Side-chain recognition between a helical minibinder and a phage GIY-YIG domain

The starting design is a helical minibinder of 65 residues, and it has no confidently modelled position on its target, a GIY-YIG domain-containing protein from unclassified Caudoviricetes. Every structure and every effect on binding described here is a computer prediction, not a measurement.

Target sequence: MQQAFHGETQYNKWSSTIWGRGKRKDVVTNGLYCIVHLGTGKFVMGRSKTVSKDVDQLIARIKGQASPWPKMNRLMEGDPENSNLELLEFPASQAEAKQIEGRIRIALKETKYSYLLLN

Starting design: MRLSKEELDKLVEEAVEGLERGDTEAAKEVAKLAPDQEASAPITIMAKLKDKDKIKLFAKVLEEA

The predicted pose of the binder on its target:
């Protein structure tokens, strides 16, 4: 009678997809994204009102070394065909996404991981 | 190779819940993961913590690892 939703993890609004190996469970519109270079763990992040659409376009640009982030472009120069990218997509209002983005920047600045954020 | 996606998701949840109450044990387990292999876990934890004190606590855990 009732349809049970099989839960994602408690982070059901936060999805992770390795580009080229899997499919998104849900398209994310308003929110935050991180695009992670799996070989190094280095990543870029941003906000968008059309996250999943923008991420797909940004992945294509990153793979062609034409992204808006010179450090990411330089990272991809060495091996553009073998680099897997992990997509982290976080649905949120723009106000919430801005707060989350700021918290991540602060946390990274205070750790040995500060070098991972490329933008 | 050591953790499935489900195990990693559970560890991340435990880390967030622990940090919210000041318990760093699960966060220390996340910190053992190599950033070039599991960078999504610390990113996700930082995204879910709700205040600066807990984010700074996690940052300290990461620094000590």

Each candidate is made from the template, meaning the best design so far, and is compared with it. Substitutions and numbered helices always belong to the binder.

1. M46S in helix 3 and L49M in the following loop give a lower predicted affinity. One trades a long nonpolar side chain for a small hydroxyl group, while the other stays hydrophobic. Neither candidate nor template docks convincingly, so contacts cannot explain the difference.

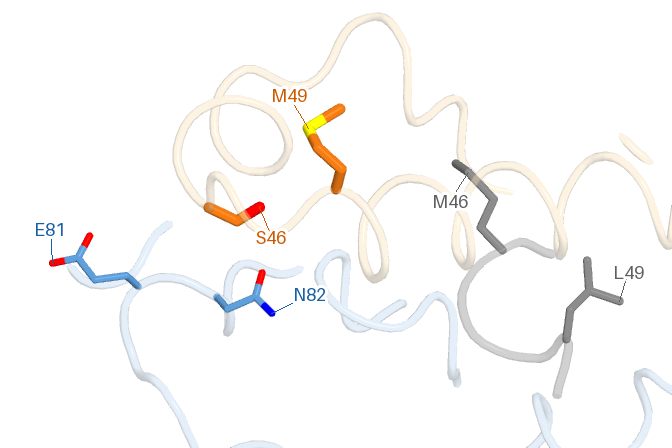
M46S and L49M near target E81 and N82, with the old binder overlaid on the new pose; in the close-ups, old side chains are gray, new ones orange and target residues blue. Only one of the repeated predictions is pictured each time, with dashes for its possible hydrogen bonds; the text counts only contacts that most of the models share.

2. With P35K and S40L in helix 3 and A59K in helix 4, the predicted effect is negative. The candidate gains positive charge and a leucine, but its placement remains uncertain and no interaction can be blamed.

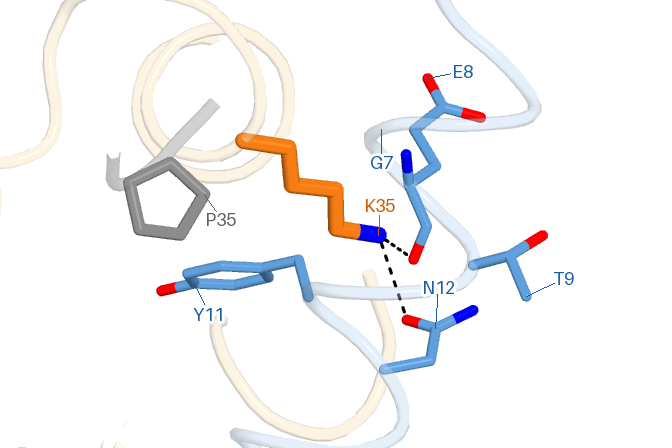
P35K near target G7, E8, T9, Y11 and N12, with the old binder overlaid on the new pose.

3. Predicted affinity is lower for I43W in helix 3 combined with I55Q and L62M in helix 4. Branched hydrocarbon side chains give way to a bulky ring, a polar amide and a flexible thioether. There is again no reliable complex to interpret.

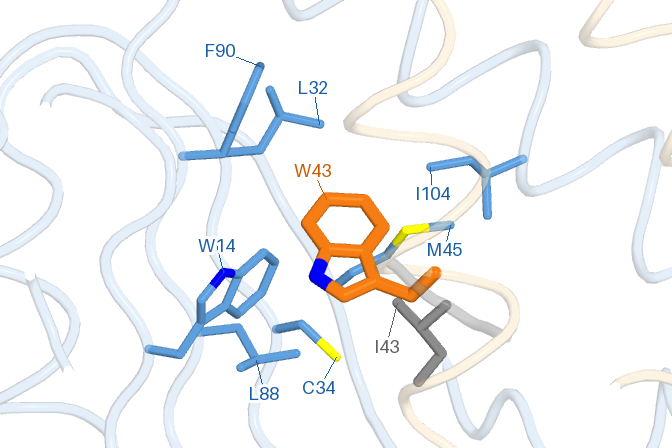
I43W with target W14, L32, C34, M45, L88, F90 and I104.

4. E13Y in helix 1, K48G in helix 3 and L62H in helix 4 have a negative predicted effect. Glycine can weaken a helix, and histidine is more polar than leucine, but without a defined binding mode these are only possible causes. The starting design remains the template.

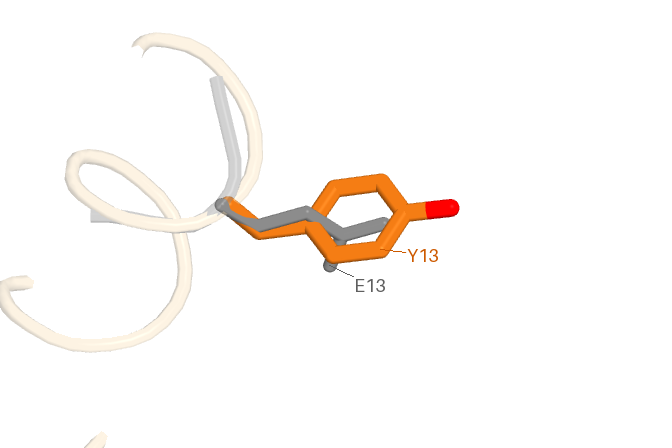
E13Y with the old binder overlaid on the new pose and no target residue close enough to be drawn.

5. S40R, P42I and K48R, all in helix 3, give a higher predicted affinity. A credible pose now appears. R40 forms a salt bridge with target E86 and lies against target L88, using both the charged tip and the hydrocarbon stem that serine lacks. I42 rests on target Y113, and replacing proline may also regularize the helix. R48 only grazes target N12. The credit cannot be divided, and all three substitutions pass into the new template.

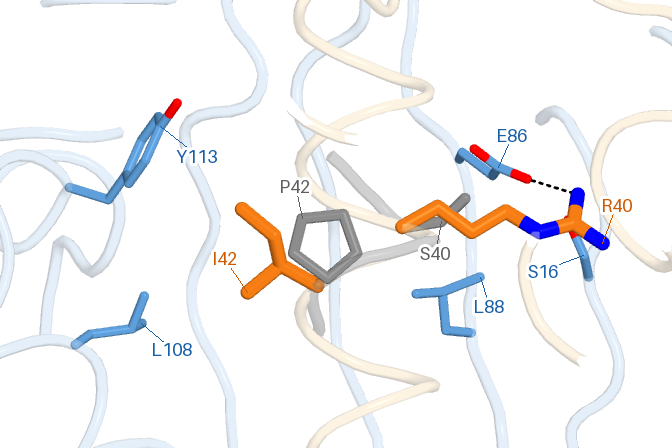
S40R and P42I with target S16, E86, L88, L108 and Y113.

6. For M46A alone, in helix 3, predicted affinity is much higher. Methionine lies against target I104 and A107, whereas alanine keeps only I104. Other binder residues gain, however: I43 reaches target F90 and I104, and I55 reaches target I106. The likely explanation is that methionine holds the surfaces apart and alanine lets them close. Small size is no guarantee, since serine here does not rescue the undocked candidate 1. M46A joins the template.

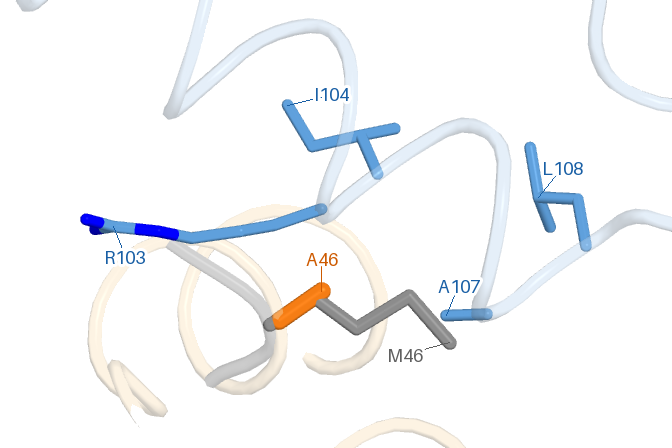
M46A with target R103, I104, A107 and L108.

7. The predicted effect of F58R in helix 4 with A65M at the C-terminus is strongly negative. F58 covers target A107 and the backbone of A65 hydrogen-bonds to target K112, but neither replacement keeps a steady contact. The binder shifts, and although it picks up target W14 through I43 and target I104 through A47, I43 leaves target L88, F90 and I104. Arginine is plausibly a poor substitute for a ring on a nonpolar surface, but its share of the loss is unknown.

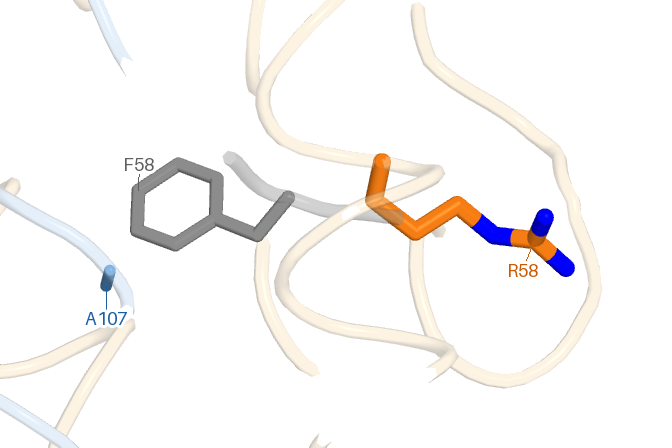
F58R with target A107.

8. A39F in helix 3 and K50E in the following loop make predicted affinity much lower. A39 sits against target G41, while phenylalanine reaches target V36, F43 and L88. The binder moves, and its P35, D36 and I43 lose target T40, L38 and C34 respectively, although I43 gains target W14. Position 50 is peripheral with either charge. The ring probably makes its new contacts by displacing the helix, though K50E may contribute.

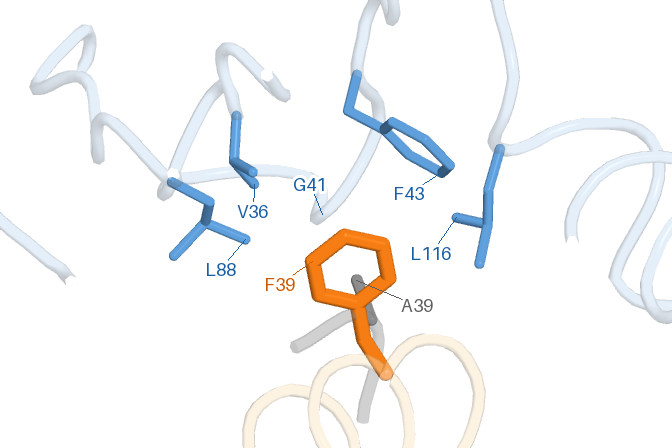
A39F with target V36, G41, F43, L88 and L116.

9. I42E, a single substitution in helix 3, has a large negative predicted effect. Isoleucine nestles against target L108 and Y113, and with glutamate the binder no longer has a dependable pose. This suggests a site that needs a nonpolar partner and cannot repay the cost of stripping water from a carboxylate.

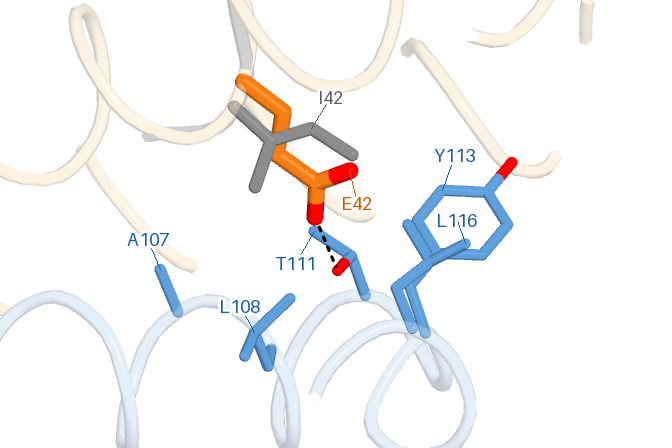
I42E with target A107, L108, T111, Y113 and L116.

10. When R48G in helix 3 accompanies A59K in helix 4, predicted affinity is far lower. In the template, R48 brushes target Y11 and A59 lies against target A107; the candidate cannot be placed with confidence. Glycine may loosen the helix, or lysine may bring charge to a nonpolar contact. Both also occur in earlier unsuccessful combinations, but neither is tested alone.

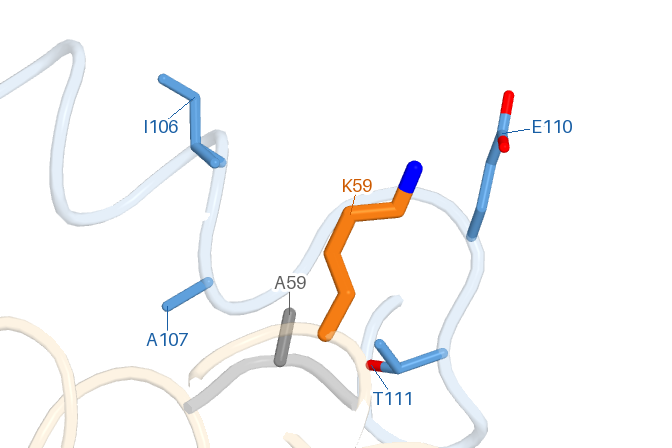
A59K with target I106, A107, E110 and T111, the candidate overlaid on the template's pose.

11. D36Y in helix 3 and E63Y in helix 4 have a negative predicted effect. Y36 keeps the contact with target L38 and adds packing and a hydrogen bond with target E86. Y63, however, only skims target E110, whereas E63 rests on target T111 and hydrogen-bonds to the backbone of target K112. The bond from binder A65 to that lysine also goes, as does the contact of binder I43 with target I104. These losses appear to outweigh the gain at position 36.

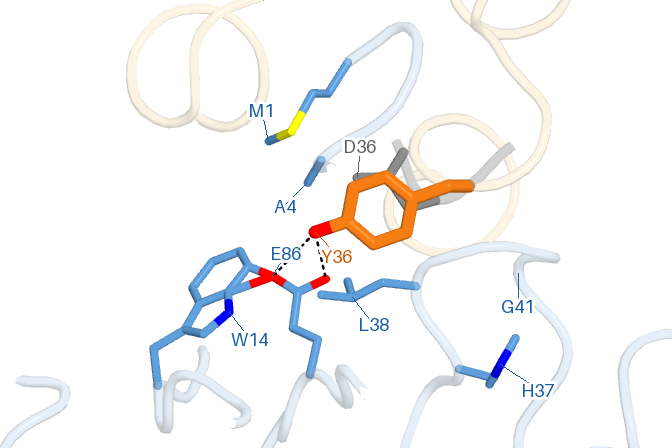
D36Y with target M1, A4, W14, H37, L38, G41 and E86.

12. Predicted affinity is lower with E13S in helix 1 and I42M in helix 3. Position 13 has no lasting target contact in either form, and methionine meets target L108 and Y113 just as isoleucine does. Elsewhere, binder I43 loses target F90 and binder A59 loses target A107. Methionine may seat the helix less precisely, or serine may weaken helix 1; the contacts do not settle which.

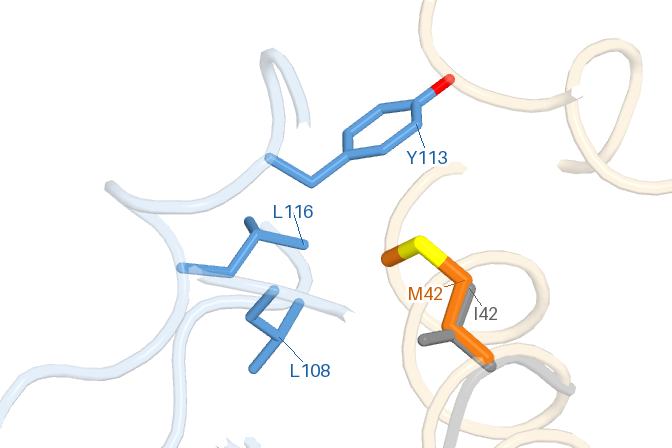
I42M with target L108, Y113 and L116.

13. I42R in helix 3 together with L62Y in helix 4 gives a strongly negative predicted effect. Both original residues lie against target Y113, with I42 also touching target L108, and the candidate has no trustworthy pose. Taken with I42E, this suggests that position 42 accepts neither sign of charge, although the larger tyrosine at 62 may share the blame.

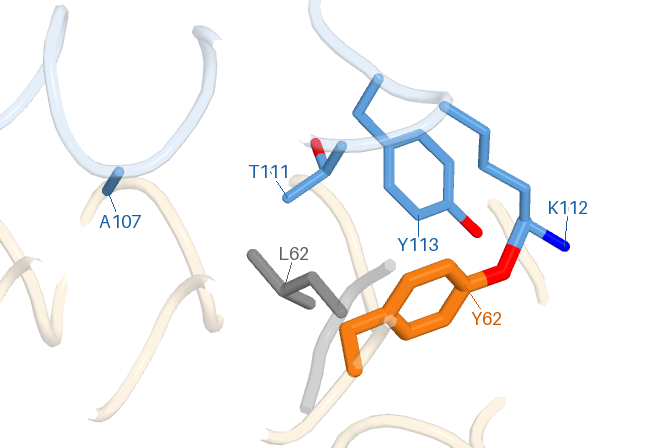
L62Y with target A107, T111, K112 and Y113.

14. For R40L and I43Y in helix 3, predicted affinity is much lower. R40 lies on target W14 and pairs with target E86; leucine touches target V36 and E86 but cannot form the salt bridge. I43 fills a hydrophobic patch made of target C34, F43, L88, F90 and I104. Tyrosine exchanges the two phenylalanines for target M45, and the pose shifts. Both the missing charge pair and the poorer fit of a large ring are plausible causes.

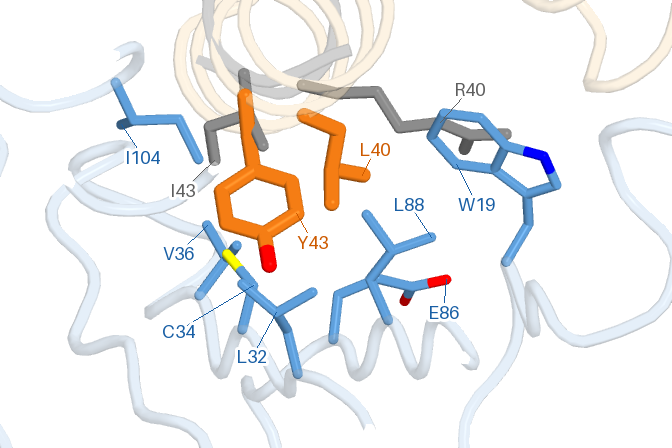
I43Y and R40L with target W19, L32, C34, V36, E86, L88 and I104.

15. E17T in helix 1, R40Y in helix 3 and F58I in helix 4 have a large negative predicted effect. Position 17 stays clear of any steady contact. Y40 lies on target L88 but lacks the salt bridge to target E86, and I58 scarcely reaches target A107, which phenylalanine covers. Binder E63 also leaves target T111, and binder A65 loses its bond to target K112. The result is consistent with a preference for R40 and F58, without isolating either.

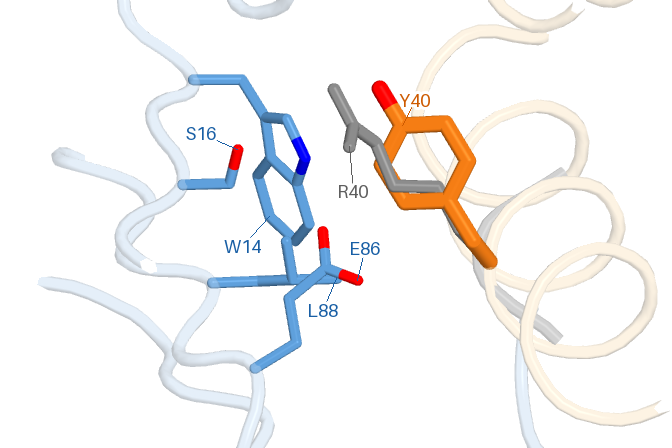
R40Y with target W14, S16, E86 and L88.

16. A39G alone, in helix 3, leaves predicted affinity far lower. Without its methyl group, the residue gives up target G41 and only glances off target L116, while binder I43 loses target I104. Glycine probably leaves a gap and makes the helix more flexible. Together with candidate 8, this points to a space suited to alanine.

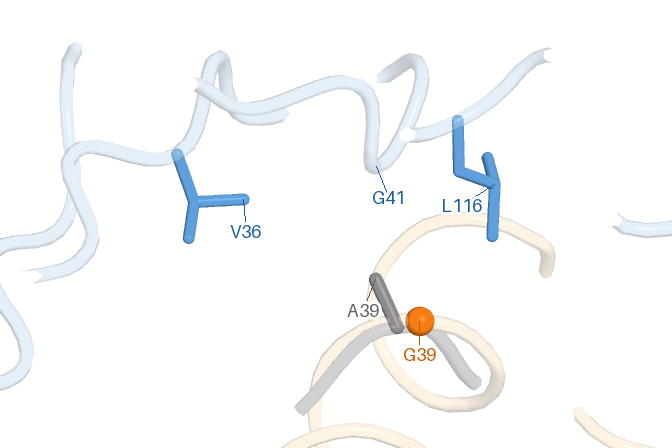
A39G with target V36, G41 and L116.

17. L49D in the loop after helix 3 and A59M in helix 4 have a positive predicted effect. Position 49 makes only marginal contact with target R103 before and after, so there is no evident new salt bridge. Methionine trades alanine's contact with target A107 for target T111 and Y113. As the pose adjusts, binder I43 exchanges target F90 for W14 and binder E63 gains packing on target K112, while binder T44 and I55 lose target W14 and R103 respectively. A long side chain without lysine's charge plausibly suits position 59, though the gain belongs to the pair. Both enter the template.

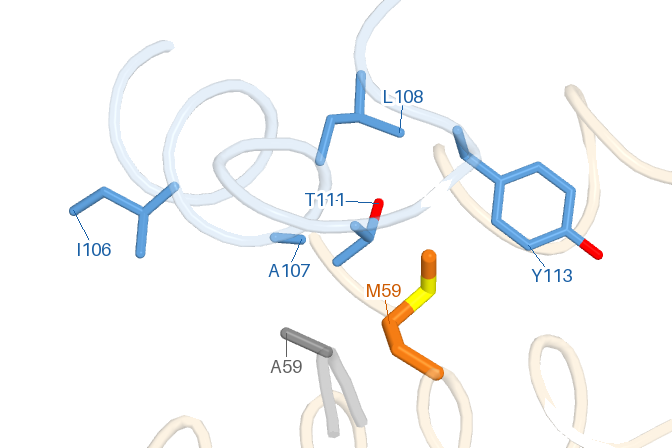
A59M with target I106, A107, L108, T111 and Y113.

18. With D36P and A46F in helix 3, predicted affinity is much lower. Proline keeps the contact with target L38 and removes a negative charge close to target E86. F46 retains alanine's backbone hydrogen bond to target R103 and its contact with target I104, and adds target A107. Helix 4 rearranges its contacts: I55 moves from target A107 to R103, and M59 leaves target Y113 for A107 and E110. Bulk at 46 probably obstructs close seating, as methionine seems to, although proline may also disturb the helix.

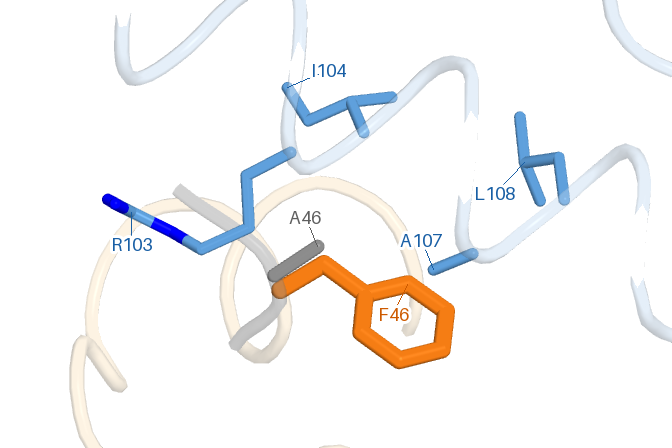
A46F with target R103, I104, A107 and L108.

The best design overall is candidate 17, which carries S40R, P42I, M46A, K48R, L49D and A59M. It has a confidently modelled interface and a predicted affinity much higher than that of the starting design.

Final design: MRLSKEELDKLVEEAVEGLERGDTEAAKEVAKLAPDQEARAIITIAARDKDKDKIKLFMKVLEEA

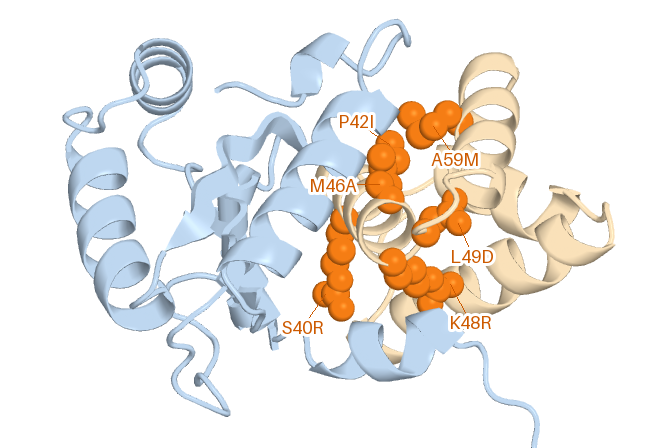
The whole final complex, with the target in pale blue, the binder in pale orange and the side chains that differ from the start as orange spheres.

The predictions favor a binder that lays helix 3 closely against the target's hydrophobic surface. At its centre, isoleucine at 43 meets target W14, C34, F43 and L88. Alanine is preferred at 39, against target G41, and at 46, against target I104, where a small side chain appears to allow close approach; the backbone at 46 and 47 hydrogen-bonds to target R103. Target Y113 is best met by a nonpolar cluster of isoleucine at 42, methionine at 59 and leucine at 62, with phenylalanine retained at 58. Around these contacts, the models favor arginine at 40 to pair with target E86, glutamate at 63 to bond with the backbone of target K112, and arginine at 48 against target F5 and Y11.

The clearest things to avoid, each tested alone, are glutamate at 42, glycine at 39 and a return to methionine at 46. Combined substitutions also argue against arginine at 42, large rings at 39, 43 and 46, glycine at 48, lysine at 59 and the removal of R40, F58 or E63. On this target, a larger side chain that gains contacts of its own often accompanies a lower predicted affinity when its neighbours lose theirs.